User: The target is a bacterial lipoate--protein ligase, possibly a single domain of it.

Target sequence: MHGEYKVPGGKLVVVDLEVKDGLLADVRLSGDFFLEPPEALDDINASLCGLPAESDETSIAAAVARALPSGAELFGFSPEAVAVTVRRALA

Starting antibody Fv, numbered sequentially along each chain: VH: EVQLVESGGGLVQPDGSLRLSCAVSGYSITDIYAGNWIRQAPGKGLEWVASVSRSGDTDYNPSVKGRITISRDDSKNTFYLQMNSLRAEDTAVYYCARERTTDGIDIFDVWGQGTLVTVSS VL: DIQLTQSPSSLSASVGDRVTITCRASQSISVMGSSFLNWYQQKPGKAPKLLIYAASKLQSGVPSRFSGSGSGTDFTLTISSLQPEDFATYYCQQDYGNPPTFGQGTKVEIK

Predicted starting complex, target first:
């Protein structure tokens, strides 16, 4: 399943994922955004795995925000942008 | 060969409206690229106006927000710029441009020839 | 808005001259080792043409006499040996902030 979102004033966010037993699985976030440290991408992907496929944008954004390491820097996207992208993949 | 061709420019009275078209050939606008409008007043520099992405996401320069609408018609492979409440400062050549992303940087890699909009004072 | 200020606004030069144009941003436009600064060339009556992206990377088909450098707030376009076809106006453009903005331009004229 595939979703993409060009953040207004920001960068392209892309997600590829599957749904297994009603839960998000095999999540791969990518795009033109920047993330420091780059390893935080694994934290974002992990935070999305196991979420219910019916999760709303607010719940998804909160899960992403909580998973980010302290002092992580995001450029061109946000936890909210990830949530929009995930919902587009599930539509 | 990728080409962008603007049309719809002309003379318009203040507070009037005009619709510009950007006919695209050589690629489908449903691809990964975004469409943009960039304007240049006579003898002046360049100002970005608006964009619309492949997925239909739009963005606008605050200087024109509320008066200008960008749209796309995939069946005609065309971008549009609807301009309302036109003012003298909107007098410019309007270019459409193809946006690409390379190494995380957005570039305007193909431009049309431009169409002149003149708002009479 | 991020303002880009180019210097000089215009210059006169001869074929074969080395030309340097600067672009200063009102705030840093570099993140994580990437600089969000592009350079365009525009000839009279024509649309702009991309020369340099990401401050220093040469666009395909652009002659190697063009080069870019800089980071943070200060950027430079250099033409190592000016050719007759290089007499034009040059614009820097940032893709860091919203809206994207252009410098005011630098006109390079034949002496």
């Amino acid at each position: 399943m595939h979703g993409e979102y060009k953040v207004p004033g920001g960068k392209l966010v892309v997600v590829d994922l599957e749904v297994k037993d009603g839960l998000l699985a095999d999540v791969r976030l990518s795009g033109d955004f920047f993330l420091e440290p780059p390893e935080a991408l694994d934290d974002i992907n992990a935070s999305l795995c196991g979420l219910p496929a019916e999760s709303d944008e607010t719940s998804i954004a909160a899960a992403v925000a909580r998973a980010l390491p302290s002092g992580a820097e995001l450029f061109g996207f946000s936890p909210e942008a990830v949530a929009v992208t995930v919902r587009r993949a599930l539509a | 060969e990728v080409q962008l061709v603007e049309s719809g420019g002309g003379l318009v009275q203040p507070d009037g409206s005009l619709r510009l078209s950007c006919a695209v050939s050589g690629y489908s606008i449903t691809d990964i690229y975004a469409g943009n409008w960039i304007r240049q007043a006579p003898g002046k520099g360049l100002e970005w106006v608006a964009s619309v992405s492949r997925s239909g996401d739009t963005d606008y320069n605050p200087s024109v927000k509320g008066r200008i609408t960008i749209s796309r018609d995939d069946s005609k492979n065309t971008f549009y710029l609807q301009m309302n409440s036109l003012r003298a400062e909107d007098t410019a050549v309007y270019y459409c441009a193809r946006e690409r992303t390379t190494d995380g940087i957005d570039i305007f890699d193909v431009w049309g020839q431009g169409t002149l909009v003149t708002v009479s004072s | 808005d991020i303002q880009l200020t180019q210097s000089p606004s215009s210059l006169s030069a001869s074929v074969g001259d080395r030309v340097t144009i600067t672009c200063r941003a009102s705030q840093s436009i570099s993140v994580m080792g990437s600089s969000f600064l592009n350079w365009y060339q525009q000839k009279p009556g024509k649309a702009p043409k991309l020369l340099i992206y990401a401050a220093s990377k040469l666009q395909s088909g652009v002659p190697s006499r063009f080069s870019g450098s800089g980071s943070g707030t200060d950027f430079t376009l250099t033409i190592s040996s000016l050719q007759p076809e290089d007499f034009a106006t040059y614009y820097c453009q940032q893709d860091y902030g919203n809206p994207p903005t252009f410098g005011q331009g630098t006109k390079v004229e034949i002496k």

All structures and binding outcomes here are computed, not measured. What happens with heavy-chain D57W and G104K together?

Advisor: Predicted affinity falls sharply. Heavy-chain D57 lies against target Y5 and K6, hydrogen-bonds to the K6 backbone and forms a salt bridge with target R88. Heavy-chain G104 bonds to target K11 through its own backbone. The variant has no reliable pose, and although tryptophan cannot keep the salt bridge, this pair alone cannot show which swap is responsible. The starting design remains the incumbent.

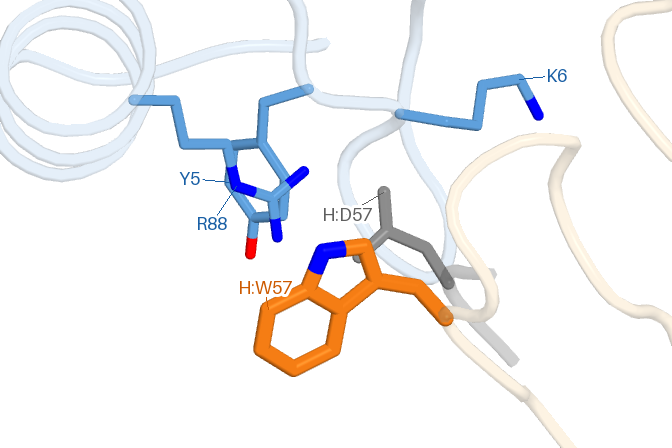
Heavy-chain D57W is overlaid on the earlier pose, with the old side chain gray, the new one orange and target Y5, K6 and R88 blue. Dashes in these pictures mark polar contacts in a single prediction; only those that persist from model to model count as bonds in the text.

User: What about heavy-chain S53K with light-chain Y96L?

Advisor: This pair is predicted to be strongly deleterious. In the incumbent, heavy-chain S53 touches target K6, and light-chain Y96 rests on target F75. A lysine beside K6 could be repelled, and leucine gives up an aromatic contact, but without a dependable pose both explanations are tentative.

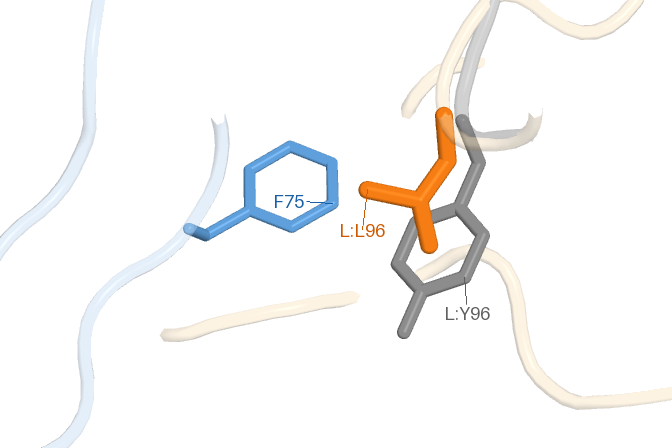
Light-chain Y96L is overlaid on the earlier pose beside target F75.

User: How does heavy-chain S55T fare?

Advisor: It is predicted to be neutral. Serine only grazes target E4 and R88. Threonine, with its extra methyl group, sits more fully against E4, apparently to little effect.

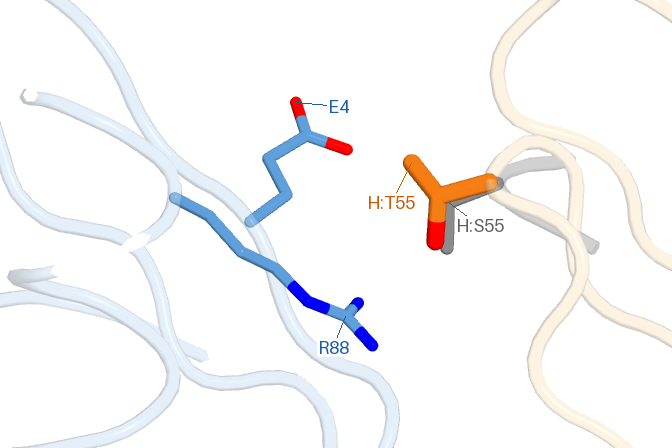
Heavy-chain S55T appears with target E4 and R88.

User: And light-chain Y96N?

Advisor: Computed binding goes down. The variant cannot be placed reliably, but a small polar amide is probably a poor substitute for the tyrosine ring against target F75.

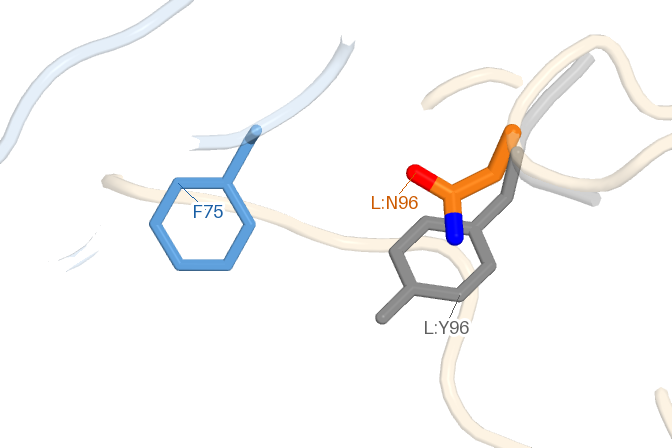
Light-chain Y96N is shown beside target F75.

User: What does heavy-chain D57E do?

Advisor: Predicted affinity is about unchanged. Glutamate loses the hydrogen bond to the target K6 backbone, yet still contacts target Y5 and K6 and pairs with R88. This suggests that charge and packing matter more here than that bond.

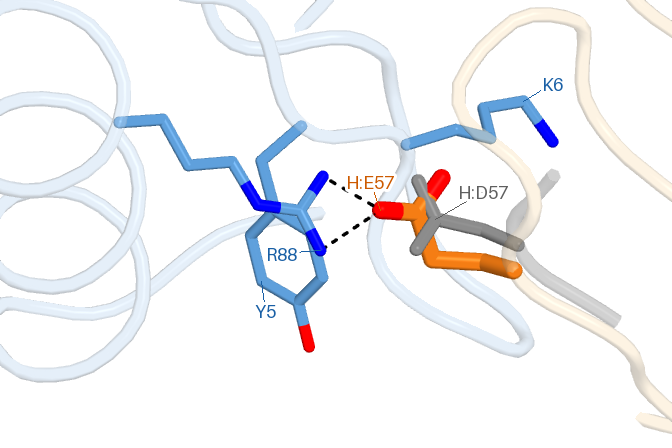
Heavy-chain D57E is drawn with target Y5, K6 and R88.

User: Suppose the variant has heavy-chain D59P and T101D?

Advisor: Computed binding drops steeply, and no trustworthy pose emerges. Heavy-chain D59 touches target P8 and hydrogen-bonds to the G9 backbone, a bond that proline's side chain cannot make. Heavy-chain T101 hydrogen-bonds to target D32, where aspartate would bring like charges together. Either swap could account for the loss.

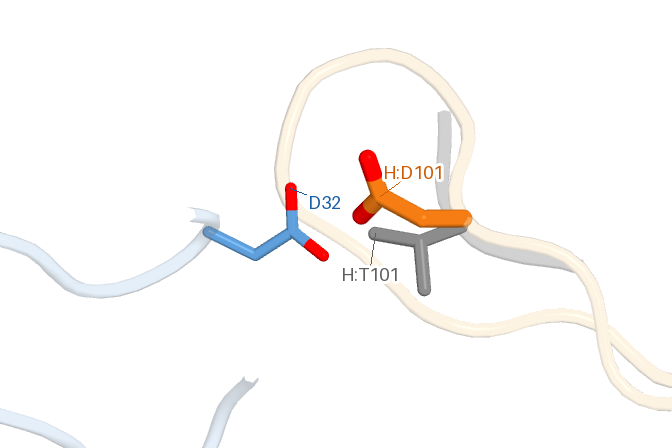
Heavy-chain T101D is overlaid on the earlier pose near target D32.

User: What about heavy-chain G104K alone?

Advisor: Predicted affinity rises sharply, and this variant becomes the incumbent. Lysine keeps glycine's backbone hydrogen bond to target K11, while adding packing against target D32 and F34 and a hydrogen bond to the F33 backbone. A long hydrocarbon stem with a positive tip seems well suited to this aromatic and acidic patch. The result also points to heavy-chain D57W as the cause of the earlier paired loss.

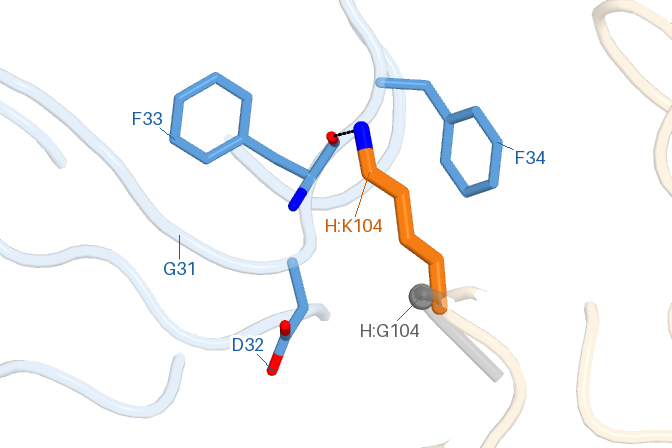
Heavy-chain G104K appears with target G31, D32, F33 and F34.

User: On that incumbent, what do heavy-chain D106E and light-chain M32Y do?

Advisor: Together they are predicted to be neutral, so neither is kept. The heavy-chain acid moves its salt bridge from target K11 to K6. The light-chain tyrosine retains methionine's contacts with target F34 and E36, loses L35, and hydrogen-bonds to E73 instead of packing against it. These trades may roughly cancel.

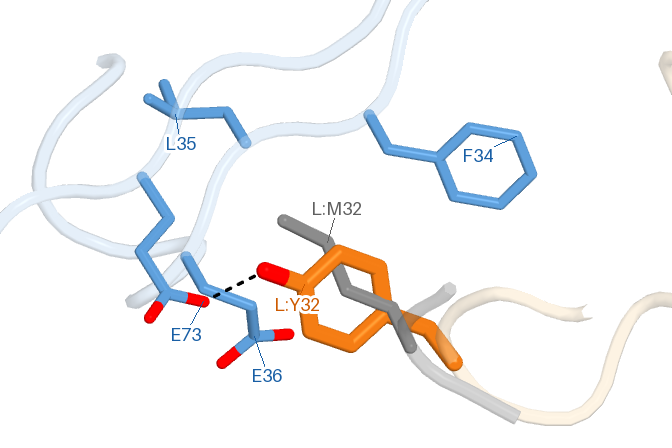
Light-chain M32Y is shown with target F34, L35, E36 and E73.

User: How about heavy-chain D57S with light-chain D95G?

Advisor: The pair is predicted to diminish binding greatly. Each swap removes an acid from a salt bridge: heavy-chain D57 pairs with target R88, and light-chain D95 with target K11. Lost charge pairing is a plausible cause, though the pose is uncertain and the two effects cannot be separated.

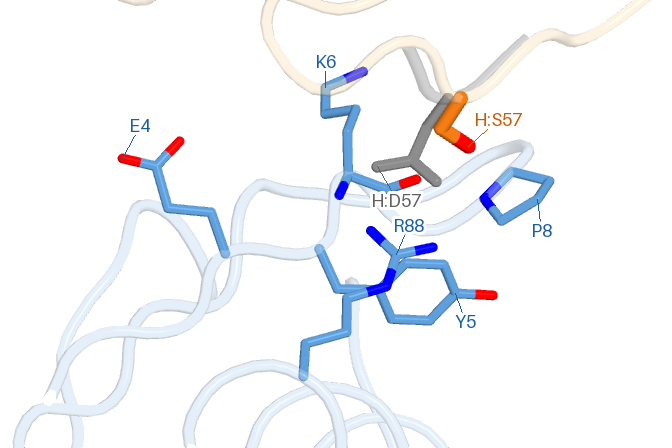
Heavy-chain D57S is overlaid on the earlier pose with target E4, Y5, K6, P8 and R88.

User: And heavy-chain D57I with D59E?

Advisor: Predicted affinity falls a long way, with no settled pose. Isoleucine cannot pair with target R88. Glutamate preserves the charge of heavy-chain D59, but may be too long to keep its fit against target P8 and G9. Neither swap can be blamed individually.

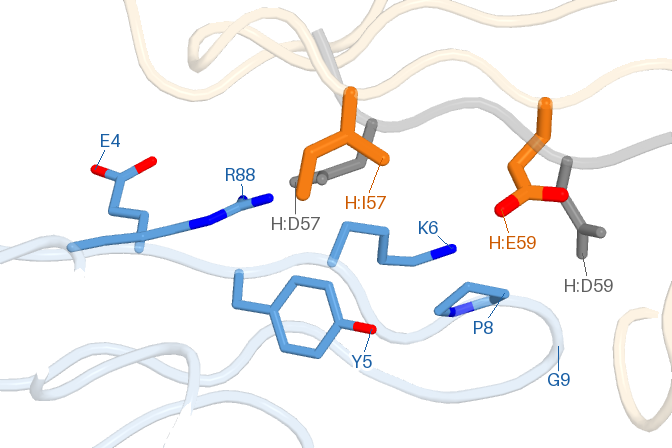
Heavy-chain D57I and D59E appear with target E4, Y5, K6, P8, G9 and R88.

User: What comes of heavy-chain S55G plus light-chain N98L?

Advisor: Computed binding holds about level. Glycine gives up serine's glancing contacts with target E4, K6 and R88, while leucine lies against target G9 as asparagine does. Neither original side chain seems essential.

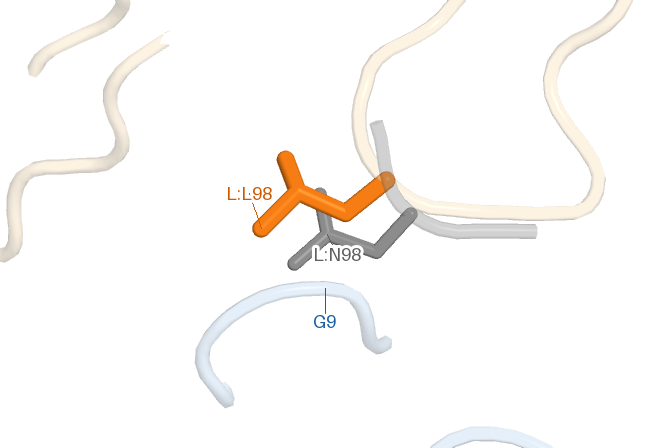
Light-chain N98L is drawn beside target G9.

User: What about light-chain F36D and N98Q?

Advisor: This variant is predicted to be highly deleterious. Light-chain F36 loses its packing against target F34 and F75, and the new aspartate pairs with target K11. The glutamine contacts target K6 and V7 and makes backbone-to-backbone hydrogen bonds with G9 and G10.

Other contacts shift too. Heavy-chain R54 gains a hydrogen bond to target H2, and light-chain V31 reaches target F34. However, heavy-chain S53 and D57 stop packing against target K6, and heavy-chain D106 loses its K11 salt bridge and sits near the like-charged target D32. The new contacts apparently cannot replace the aromatic packing and original fit.

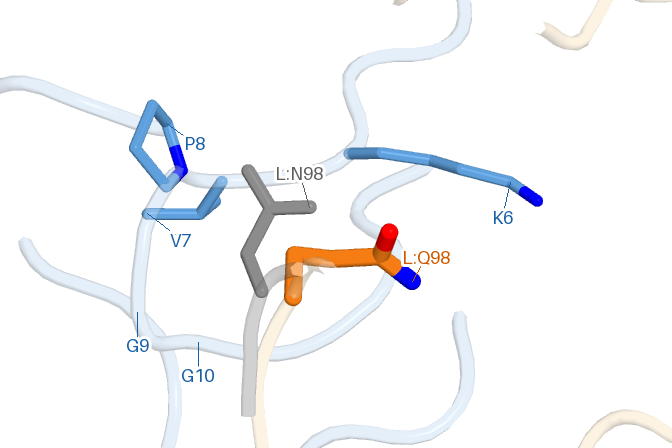
Light-chain N98Q appears with target K6, V7, P8, G9 and G10, with the old binder overlaid on the new pose.

User: How does heavy-chain S55T fare on the current incumbent?

Advisor: Again it is predicted to be neutral. Serine and threonine both merely brush target E4, K6 and R88, consistent with a peripheral position.

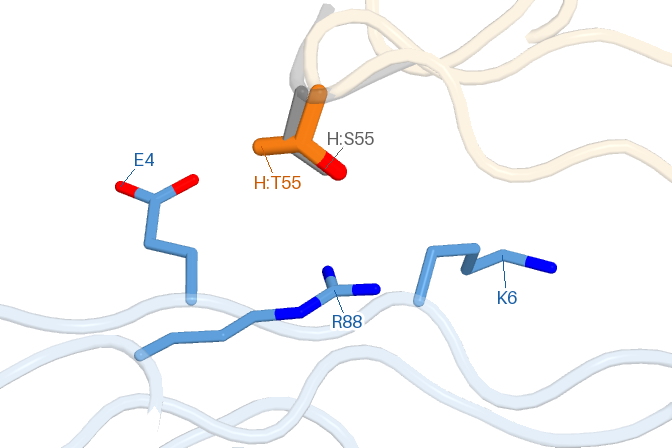
Heavy-chain S55T is shown with target E4, K6 and R88.

User: And heavy-chain D59Y with K104E?

Advisor: Computed binding goes down dramatically, leaving no credible pose. Glutamate would put negative charge near target D32, and its side chain cannot donate lysine's hydrogen bond to the F33 backbone. Tyrosine might also crowd target P8 and G9, so the cause may be shared.

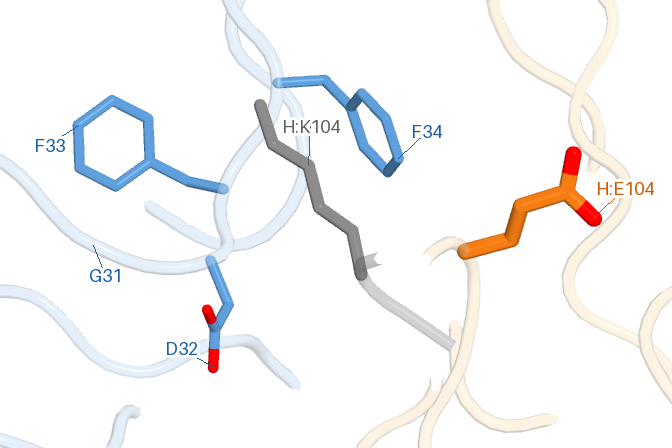
Heavy-chain K104E appears with target G31, D32, F33 and F34.

User: What does light-chain S34L do?

Advisor: It is predicted to diminish binding. Leucine touches target F34 as serine does, but light-chain M32 loses contact with target E73. The extra bulk may disturb the seating of this light-chain loop.

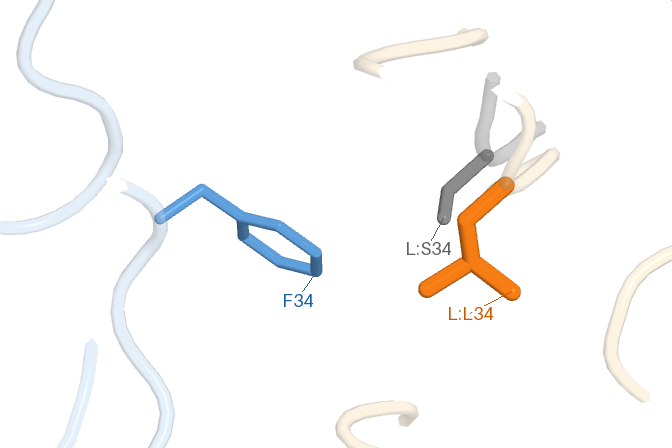
Light-chain S34L is drawn beside target F34.

User: How about light-chain M32I with N98L?

Advisor: Predicted affinity falls. Methionine stretches across target F34, L35, E36 and E73, whereas the shorter, branched isoleucine only skims E36 and E73. Leucine keeps the contact with target G9 and also features in an earlier neutral pair, so M32I is the likelier cause, though it is not isolated.

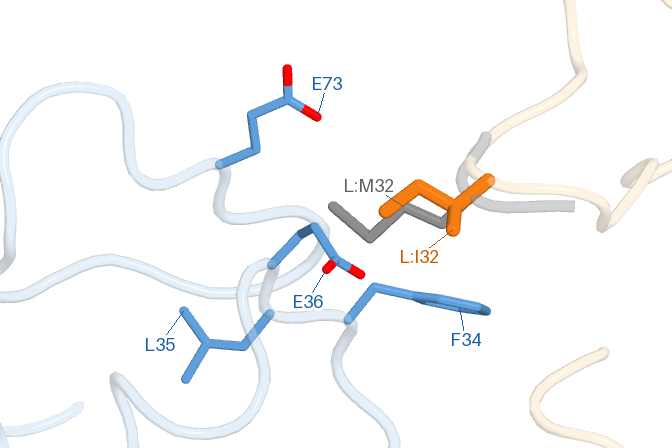
Light-chain M32I is shown with target F34, L35, E36 and E73.

User: What happens with heavy-chain K104F?

Advisor: The swap is predicted to be strongly deleterious. Phenylalanine keeps the backbone bond to target K11 and the packing against D32 and F34, but loses the hydrogen bond to the F33 backbone. Elsewhere, heavy-chain T101 gains a hydrogen bond to target D32, and light-chain M32 loses target L35. Since glycine and phenylalanine both fare far worse than lysine, its charged, hydrogen-bonding tip probably matters more than bulk alone.

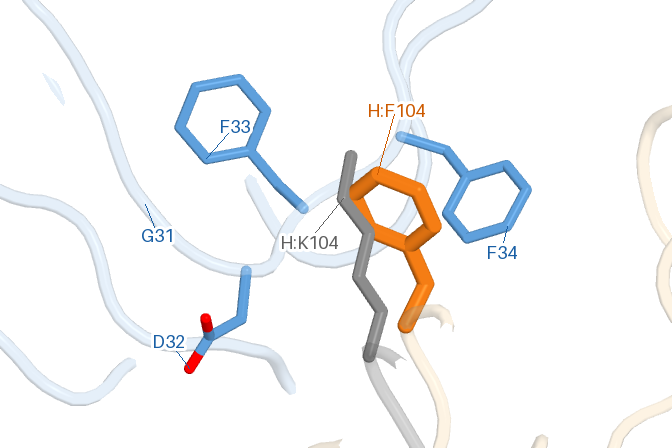
Heavy-chain K104F appears with target G31, D32, F33 and F34.

User: And heavy-chain S53A with I107Y?

Advisor: The pair is predicted to boost binding, making this variant the incumbent. Alanine touches target K6 as serine does, and neither residue at heavy-chain 107 makes lasting contact with the target. Elsewhere, light-chain V31 gains packing against target F34, and light-chain F36 against target K11. The swapped residues' own contacts do not explain the gain; an indirect adjustment is possible, and neither swap can take sole credit.

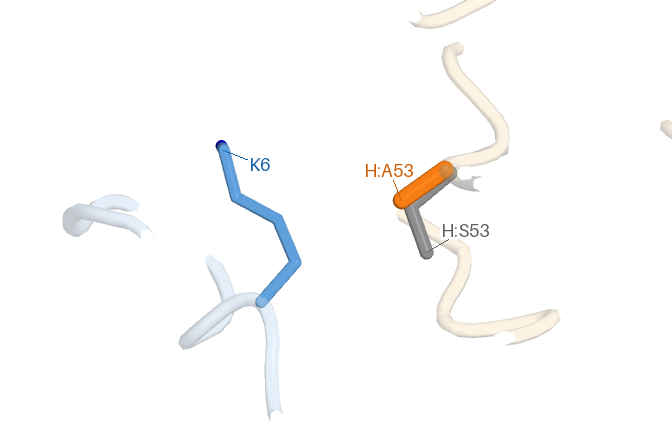
Heavy-chain S53A is drawn beside target K6.

User: Which design is best overall?

Advisor: It is the incumbent carrying heavy-chain S53A, G104K and I107Y, with the light chain unchanged. Its predicted binding is far better than the starting design's, and its interface is modelled with confidence.

Final sequences: VH: EVQLVESGGGLVQPDGSLRLSCAVSGYSITDIYAGNWIRQAPGKGLEWVASVARSGDTDYNPSVKGRITISRDDSKNTFYLQMNSLRAEDTAVYYCARERTTDKIDYFDVWGQGTLVTVSS VL: DIQLTQSPSSLSASVGDRVTITCRASQSISVMGSSFLNWYQQKPGKAPKLLIYAASKLQSGVPSRFSGSGSGTDFTLTISSLQPEDFATYYCQQDYGNPPTFGQGTKVEIK

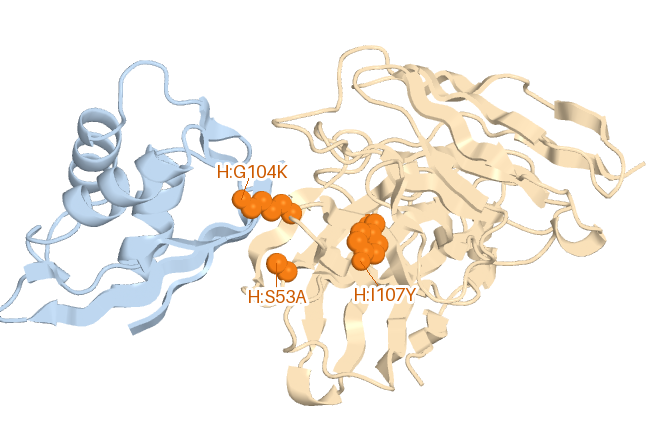
The whole final complex shows the target in pale blue, the binder in pale orange and the side chains that differ from the start as orange spheres.

User: What does this target want from a binder?

Advisor: The predictions most clearly favor lysine at heavy-chain 104, lying along target D32 and F34 and bonding to the F33 backbone. They also favor complementary charges elsewhere, with aspartate or glutamate at heavy-chain 57 facing target R88. The best design retains heavy-chain D106 and light-chain D95 at target K11, heavy-chain R54 at target E4, and heavy-chain D59 at target P8 and G9, although no variant isolates their contributions.

Around target F34 and F75, the predictions favor keeping the aromatic light-chain F36 and Y96, with a far-reaching side chain such as methionine at light-chain 32 and a small one at light-chain 34. Heavy-chain A53 and Y107 are favored as a pair, while heavy-chain 55 and probably light-chain 98 tolerate some variation.

The predictions argue against removing the interface acids, replacing the aromatic contacts with small polar groups, or substituting plain bulk for heavy-chain K104. More tentatively, since the evidence comes from paired swaps, they disfavor adding acids near target D32 or a lysine beside target K6.